Substitutions in a Minibinder Against a Cupin Domain Protein, Round by Round

The target is a cupin domain protein from the Terrabacteria group.

Target sequence: MLNVRSPEIQQDEGVTVELFASFLSGFGRKVYRVAEGKVFQIPAGRAHAHGNIDLLYPVSGEIWVAYTDAKGQVCKQRLEPGKAYTIPPNVPHQVEIRGGILETLFPTTVYTKTIPMRYLEGGFF

Starting minibinder sequence: MTRKEQVLDQTRKLQRAGRELLGQAEDEGHKAELRRNLAELGRLERAAKAAKTNAELDRINASLGDIHIQIVYIWKREEARKQ

Predicted complex (target, then binder):
């Protein structure tokens, strides 16, 4: 049987975000579909940090993560499609999709209300 | 939340996700992997409760990340079986 859960969909000029609010207990899932030639940032314009682990699963295309290392230097890494990555708690980071499909797992909306998110003043890209 | 509280919360959320996926899984090999992951999560929860340093908590976080990845791979293999 194909996936029967219907996502909430946001769509804007070559970017589609499908939100599956209930993936497994305590986690939601988002799928970002970014058309070739478009650039999409998560979060837009700013990096952020939070106390939970995030999982990134690049499906296709050119997807980058930027994060700070222990010395505060911004490192950028291209993600290999088909491999899962985790972002450790409290590490400032931002994702940039330069055309492609990215799946993310994140705490549910209820969960994020108990772990505050911190936005930096600027982005990493 | 303190760093210890954050680690415990993440461990417990992964336990819930792993138990839910175990109940949905059809492949016996995947069920065995999930049972091992759940056993390891139990050990990590106990280690997190006993942790005295941020270095210990950081090592637990690394292990939690690895298990998170394994659960997602199992989930994807189970979904592929369903078409």
């Amino acid at each position: 049987m194909l996936n029967v859960r219907s996502p909430e969909i946001q769509q804007d000029e070559g970017v589609t975000v499908e939100l599956f609010a209930s993936f497994l207990s305590g986690f939601g899932r988002k799928v970002y579909r970014v058309a070739e030639g478009k650039v999409f940032q998560i979060p837009a314009g700013r990096a952020h940090a939070h106390g939970n682990i995030d999982l990134l699963y690049p499906v296709s295309g050119e997807i980058w993560v930027a994060y700070t290392d222990a010395k505060g230097q911004v490192c950028k890494q291209r993600l290999e499609p088909g491999k899962a990555y985790t972002i450790p708690p409290n590490v400032p980071h931002q994702v940039e999709i330069r055309g492609g499909i990215l799946e993310t797992l994140f705490p549910t909306t209820v969960y994020t209300k108990t772990i505050p998110m911190r936005y930096l003043e600027g982005g990493f890209f | 939340m303190t760093r210890k509280e954050q680690v415990l919360d993440q461990t417990r959320k992964l336990q819930r996700a792993g138990r839910e996926l175990l109940g949905q899984a059809e492949d016996e090999g995947h069920k065995a992997e999930l049972r091992r992951n759940l056993a390891e999560l139990g050990r990590l929860e106990r280690a997190a409760k006993a942790a005295k340093t941020n270095a210990e908590l950081d090592r637990i976080n690394a292990s939690l990340g690895d298990i998170h990845i394994q659960i997602v791979y199992i989930w994807k293999r189970e979904e592929a079986r369903k078409q």

Every structure and every outcome below was computed, so a change in binding here is a prediction and not a measurement.

Round 1. The substitution was Lys76→Ile, in the binder's helix 3. Lys76 lay against the target's Tyr57 and formed a salt bridge with the target's Glu103. The variant was predicted to bind far more weakly, so the working design stayed as it was. The model gave no trustworthy placement for Ile76, so its contacts cannot be read. A likely factor is charge: isoleucine has none to offer Glu103.

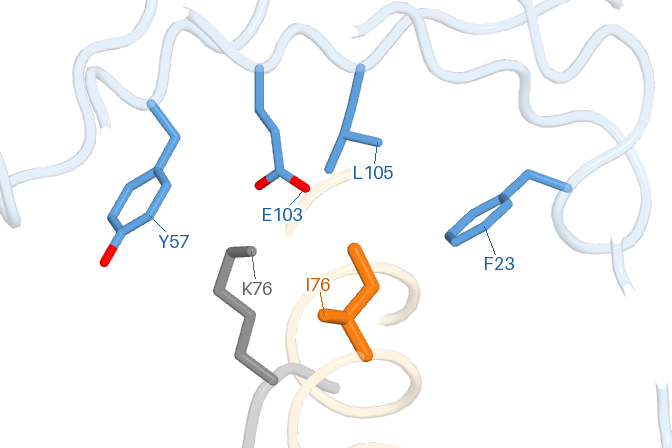
Lys76→Ile, with the old side chain in gray, the new one in orange and the target's residues, including Tyr57 and Glu103, in blue. Dashes in these pictures mark polar contacts in a single prediction; the text goes by what most predictions agree on, which may be fewer bonds.

Round 2. The same position was changed again, this time Lys76→Arg. The residue replaced was the same lysine, touching the target's Tyr57 and paired with Glu103. This variant also scored far below the working design, which was left unchanged. Again the pose was too uncertain to describe. Arginine keeps the positive charge, so charge alone cannot be what matters here; its larger, differently shaped head group may suit the space less well.

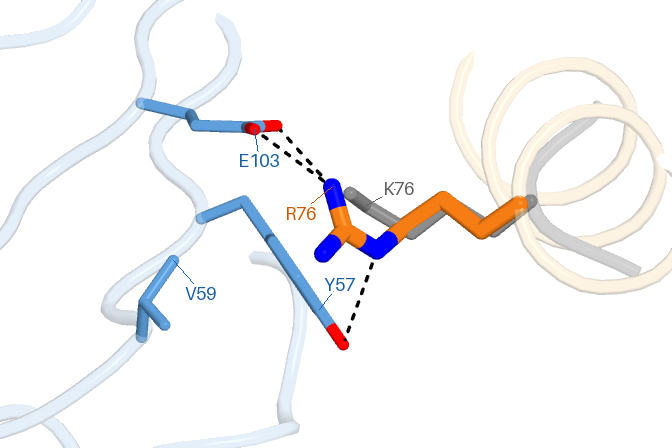
Lys76→Arg, shown with the target's Tyr57, Val59 and Glu103.

Round 3. Two substitutions came together: Lys13→Leu in helix 1 and Ile69→Gly in helix 3. Lys13 rested on the target's Phe27, while Ile69 packed against the target's Ala84 and Thr86. The pair was strongly disfavored by the calculation, and neither change was adopted. No reliable pose emerged, and the result cannot be divided between the two. Glycine has no side chain to replace the isoleucine's nonpolar contacts, which may have contributed.

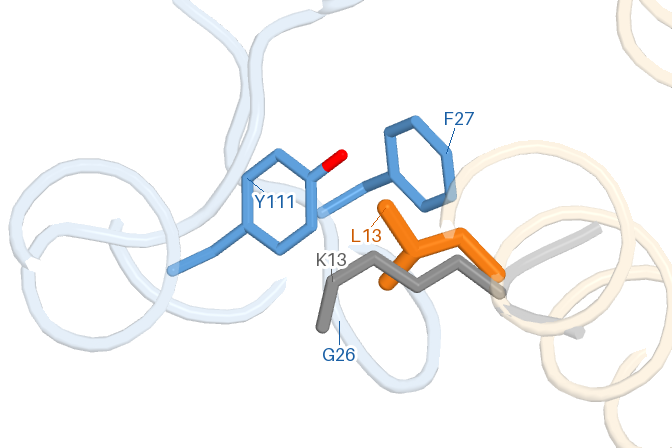
Lys13→Leu, with the variant laid onto the earlier design's pose, near the target's Gly26, Phe27 and Tyr111.

Round 4. The substitution was His68→Tyr, in helix 3. His68 touched the target's Phe27 and Leu55. Predicted binding was improved by a large margin, and Tyr68 entered the working design. The tyrosine still met Phe27 and Leu55, and now also reached the target's Ile53, Thr86 and Leu105. The probable reason is that a larger aromatic side chain covers more of this mostly nonpolar surface.

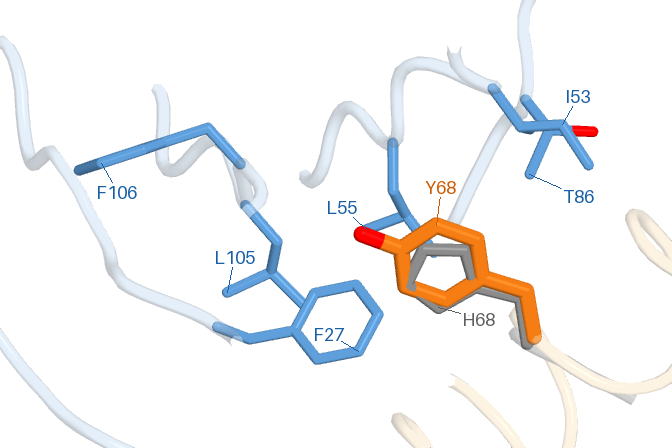
His68→Tyr, among the target's Phe27, Ile53, Leu55, Thr86 and Leu105.

Round 5. Glu33→Gln in helix 2 was paired with Tyr73→Leu in helix 3. Glu33 had no steady contact with the target. Tyr73 packed on the target's Ala84, and its side chain hydrogen-bonded to that residue's backbone. The pair was predicted to bind more weakly, so both original residues were retained. Gln33 still met nothing on the target, and Leu73 made only faint contact with Tyr57 and Ala84. Leucine cannot form the tyrosine's hydrogen bond, a plausible source of the loss, though the two changes were not tested apart.

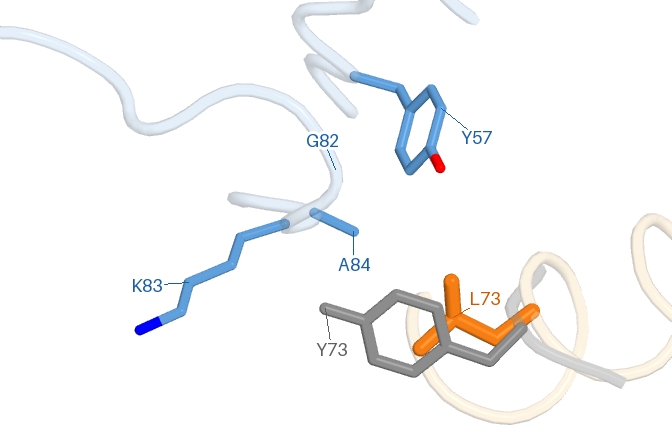
Tyr73→Leu, beside the target's Tyr57, Gly82, Lys83 and Ala84.

Round 6. Gln10→Met in helix 1 was combined with Gly65→Ser in helix 3. In the working design Gln10 lay on the target's Asn52 and Ile53, and Gly65 only grazed Ile53 and Thr86. The calculation favored the pair, and both were carried forward. Met10 packed on the target's Phe27, Ile53 and Pro107, and Ser65 settled against Thr86. A nonpolar methionine plausibly suits those neighbors better than a polar glutamine, but the gain belongs to the pair.

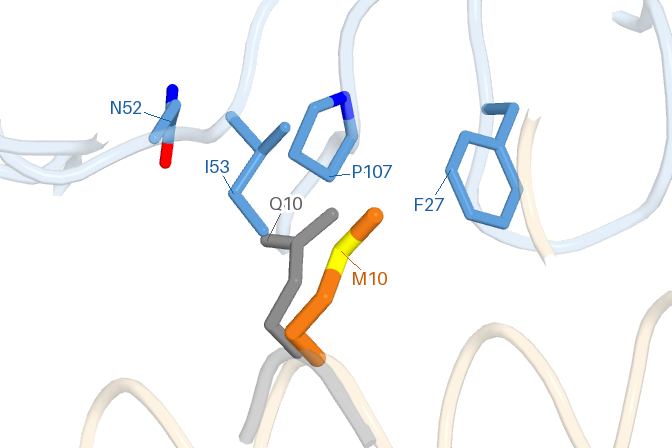
Gln10→Met, near the target's Phe27, Asn52, Ile53 and Pro107.

Round 7. The substitutions were Val7→Thr in helix 1 and Asp66→Pro in helix 3. Neither original residue had a steady contact with the target. The double variant scored above the working design, and both changes were kept. Thr7 and Pro66 did not touch the target either. Elsewhere, the binder's Asp9 gained a hydrogen bond to the target's Thr109, Lys13 reached Gly26, and Asn61 reached Ile53. These shifts may be part of the gain, but the contacts do not show how the substitutions produced them.

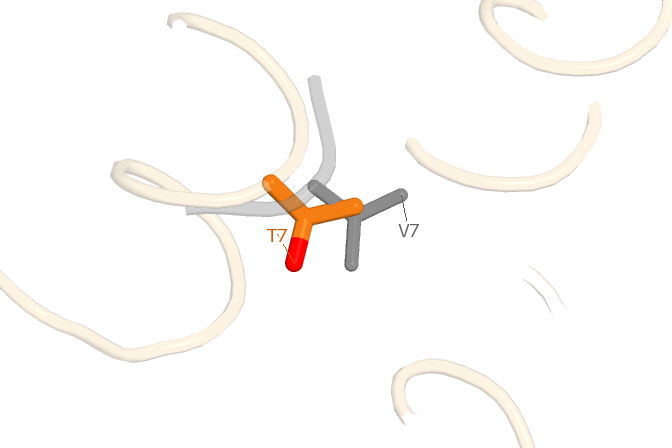
Val7→Thr, with no target residue close enough to be drawn.

Round 8. Tyr68→Gln and Lys76→Leu, both in helix 3, were tried together. Tyr68 now touched the target's Phe27, Ile53, Leu55 and Leu105, with its side chain hydrogen-bonded to the backbone of Leu105. Lys76 still held Tyr57 and Glu103. A large predicted loss followed, and the working design was unchanged. Gln68 kept only Leu55 and Leu105; Leu76 kept Tyr57 but not the salt bridge. Losing an aromatic ring at one site and a charge at the other may both have counted.

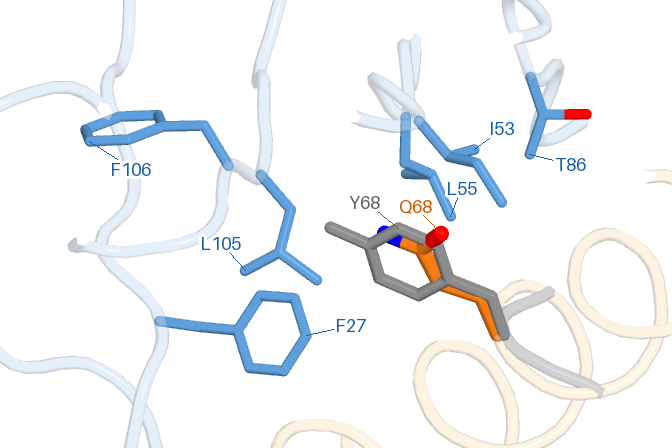
Tyr68→Gln, among the target's Phe27, Ile53, Leu55 and Leu105.

Round 9. Trp75→Phe was made alone, in helix 3. Trp75 packed on the target's Phe23 and Leu24. Predicted binding was essentially unchanged, and the tryptophan stayed in the working design. Phe75 touched the same two residues, which suggests that a smaller aromatic ring is enough to serve this nonpolar patch.

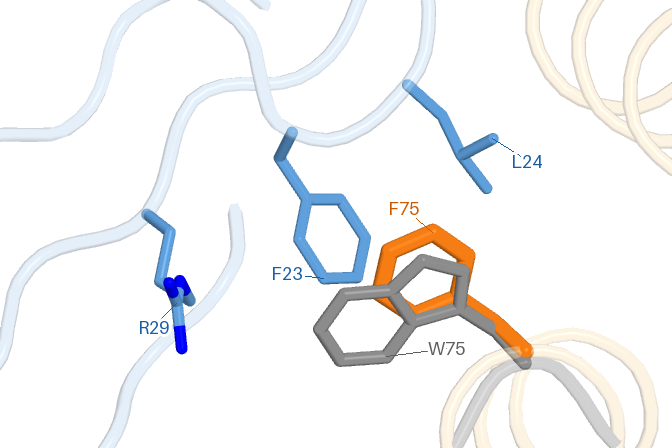
Trp75→Phe, beside the target's Phe23, Leu24 and Arg29.

Round 10. Ala17→Val in helix 1 was joined with Tyr68→Gln in helix 3. Ala17 lay on the target's Leu24 and Phe27, and Tyr68 had the contacts described in Round 8. The pair scored far below the working design, and neither change was taken up. Val17 held both of its contacts, but Gln68 retained only Leu55. The likelier weak point is therefore the polar glutamine on a greasy surface, although this pairing does not prove it.

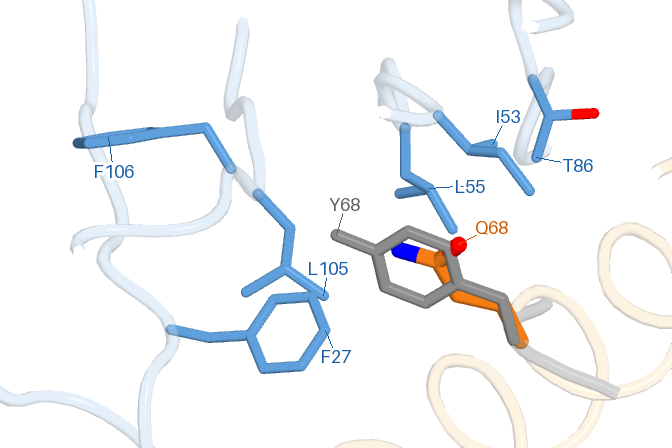
Tyr68→Gln, in the variant that also carries Ala17→Val, near the target's Phe27, Ile53, Leu55 and Leu105.

Round 11. Glu20→Asn in helix 1 accompanied Ile69→Gly in helix 3. Glu20 packed on the target's Leu24 and hydrogen-bonded to Ser25, through both its side chain and its backbone. Ile69 packed on Ala84 and Thr86. The calculation strongly disfavored the pair, and the original residues remained. Asn20 made only slight contact with Ser25, and Gly69 only slight contact with Leu55, Ala84 and Thr86. Both new side chains are smaller, so lost reach is a reasonable inference, with the blame unassigned.

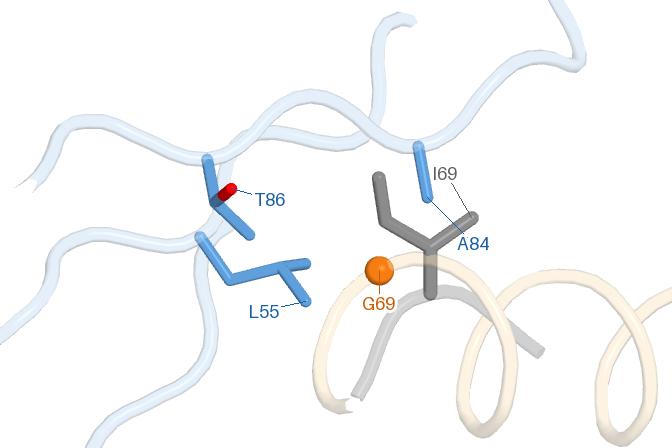
Ile69→Gly, beside the target's Leu55, Ala84 and Thr86.

Round 12. Lys13→Ala was made alone, in helix 1. Lys13 touched the target's Gly26, Phe27 and Pro107. The variant was predicted to bind about as well as the working design, which kept its lysine. Ala13 still packed on Phe27 but no longer met Gly26 or Pro107. Lys13 had no charge pairing with the target in the model, which may be why trimming it cost little.

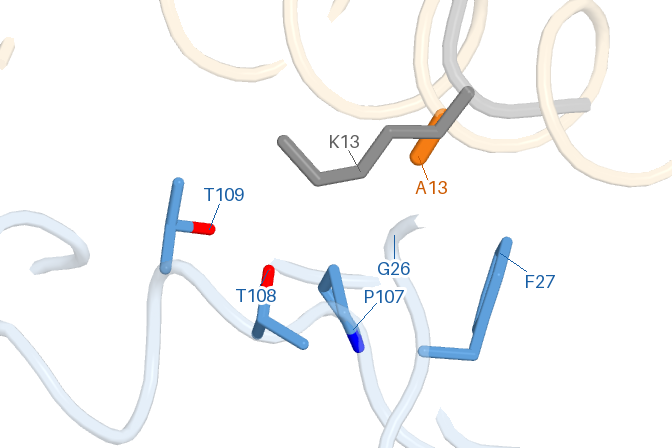
Lys13→Ala, near the target's Gly26, Phe27, Pro107, Thr108 and Thr109.

Round 13. Arg3→Gly in helix 1 came with Asn61→Tyr in helix 3. Arg3 just brushed the target's Asn90, while Asn61 packed on Ile53 and Pro89. Predicted binding was reduced, and neither substitution was adopted. Gly3 had no steady contact, and Tyr61 touched the same two residues as before. The binder's Asp9 lost its hydrogen bond to Thr109. The contacts at the changed positions do not clearly explain the loss.

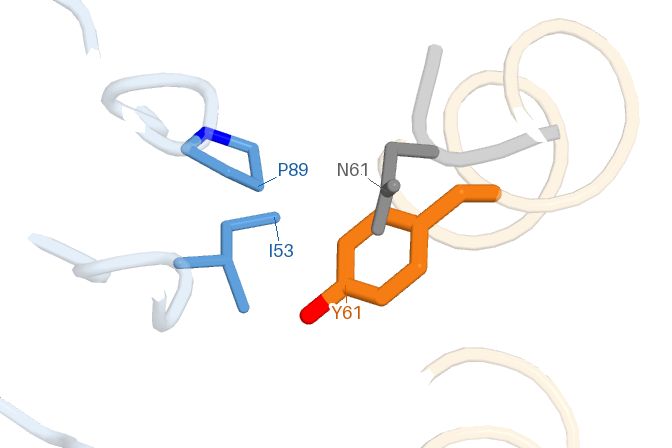
Asn61→Tyr, against the target's Ile53 and Pro89.

Round 14. Gln6→His in helix 1 was tried with Leu64→Trp in helix 3. Gln6 packed on the target's Gly51 and Ile115, and Leu64 on Ile53. The result was a large predicted loss, leaving the working design as it stood. His6 kept Ile115 but exchanged Gly51 for Tyr111, and Trp64 still met Ile53. Meanwhile, the binder's Met10 and Asn61 both lost contact with Ile53. The bulk of tryptophan may have disturbed its neighbors, but the histidine cannot be ruled out.

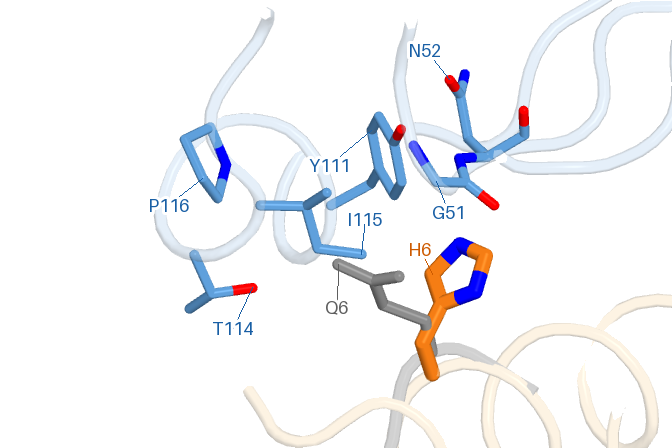
Gln6→His, among the target's Gly51, Asn52, Tyr111 and Ile115.

Round 15. Glu20→Met in helix 1 was paired with Ser65→Tyr in helix 3. Glu20 had its contacts with the target's Leu24 and Ser25, and Ser65 packed on Thr86. The pair was predicted to bind more weakly, so Glu20 and Ser65 stayed. Met20 touched Leu2 and Leu24 but lost the hydrogen bonds to Ser25, which its side chain cannot replace. Tyr65 reached Ile53, Thr86, Pro88 and Pro89, so added contact did not bring a predicted gain overall.

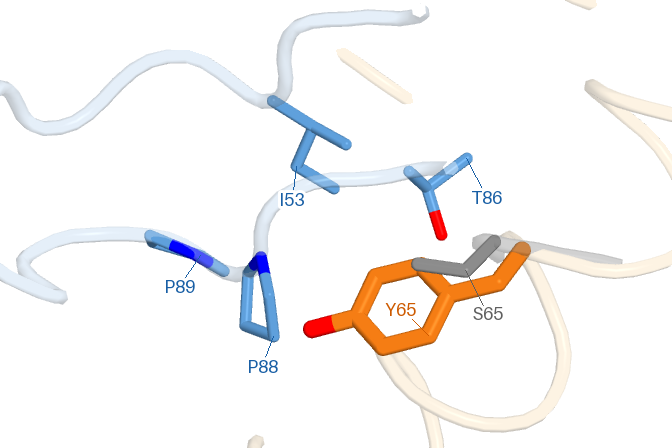
Ser65→Tyr, near the target's Ile53, Thr86, Pro88 and Pro89.

Round 16. Ala17→Val in helix 1 was combined with Tyr68→Phe in helix 3. Ala17 packed on the target's Leu24 and Phe27; Tyr68 met Phe27, Ile53, Leu55 and Leu105 and hydrogen-bonded to the backbone of Leu105. The pair scored level with the working design, which was not changed. Val17 and Phe68 kept all the packing contacts, while the hydrogen bond from position 68 was gone. This suggests that the aromatic ring matters more there than the hydroxyl.

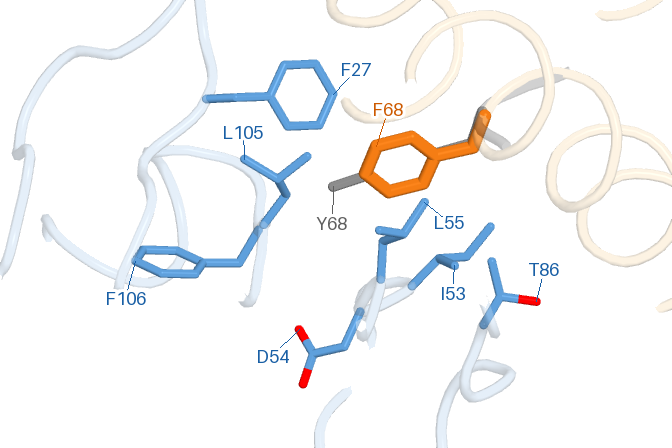
Tyr68→Phe, among the target's Phe27, Ile53, Leu55 and Leu105.

The best design overall was the one left by Round 7, carrying Val7→Thr, Gln10→Met, Gly65→Ser, Asp66→Pro and His68→Tyr. It is predicted to bind far more tightly than the starting design.

Final minibinder sequence: MTRKEQTLDMTRKLQRAGRELLGQAEDEGHKAELRRNLAELGRLERAAKAAKTNAELDRINASLSPIYIQIVYIWKREEARKQ

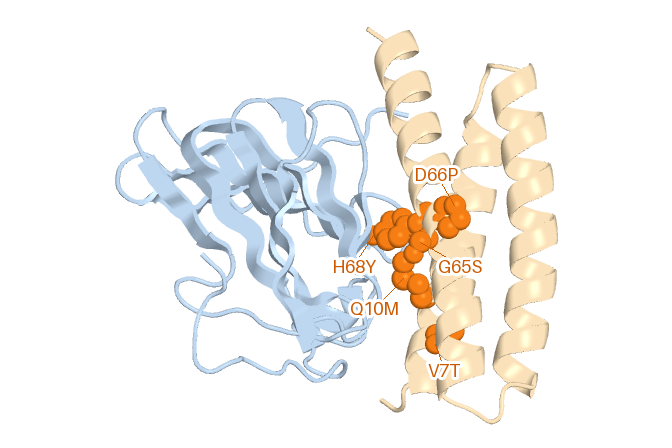
The whole final complex, with the target in pale blue, the binder in pale orange and the side chains that differ from the start as orange spheres.

What this target wants from a binder

The predictions favor an aromatic side chain at binder position 68, set against the target's Phe27, Ile53, Leu55 and Leu105. Tyrosine far outscored histidine, phenylalanine held level alongside Ala17→Val, and glutamine fell far behind in both of its pairings. Position 76 calls for lysine, facing Tyr57 and Glu103: isoleucine and even arginine failed alone in the calculation, and leucine did so in a pair.

Position 75 needs an aromatic ring for Phe23 and Leu24, and either tryptophan or phenylalanine serves. Position 10 appears to suit a nonpolar side chain such as methionine, though it was tested only alongside Gly65→Ser. Position 13 is forgiving, since alanine matched lysine.

Other lessons are less certain because the substitutions came in pairs. It seems prudent to keep Ile69 against Ala84 and Thr86, Glu20 for its hydrogen bonds to Ser25, and Tyr73 for its bond to the backbone of Ala84. Glycine at 69, asparagine or methionine at 20, and leucine at 73 all appeared only in variants that lost predicted binding. Large aromatics at 61, 64 and 65 also appeared only in losing pairs, so bulk beside Ile53 and Pro89 deserves caution. Above all, the predictions advise against putting a polar side chain in place of the ring at 68, or giving up the lysine at 76.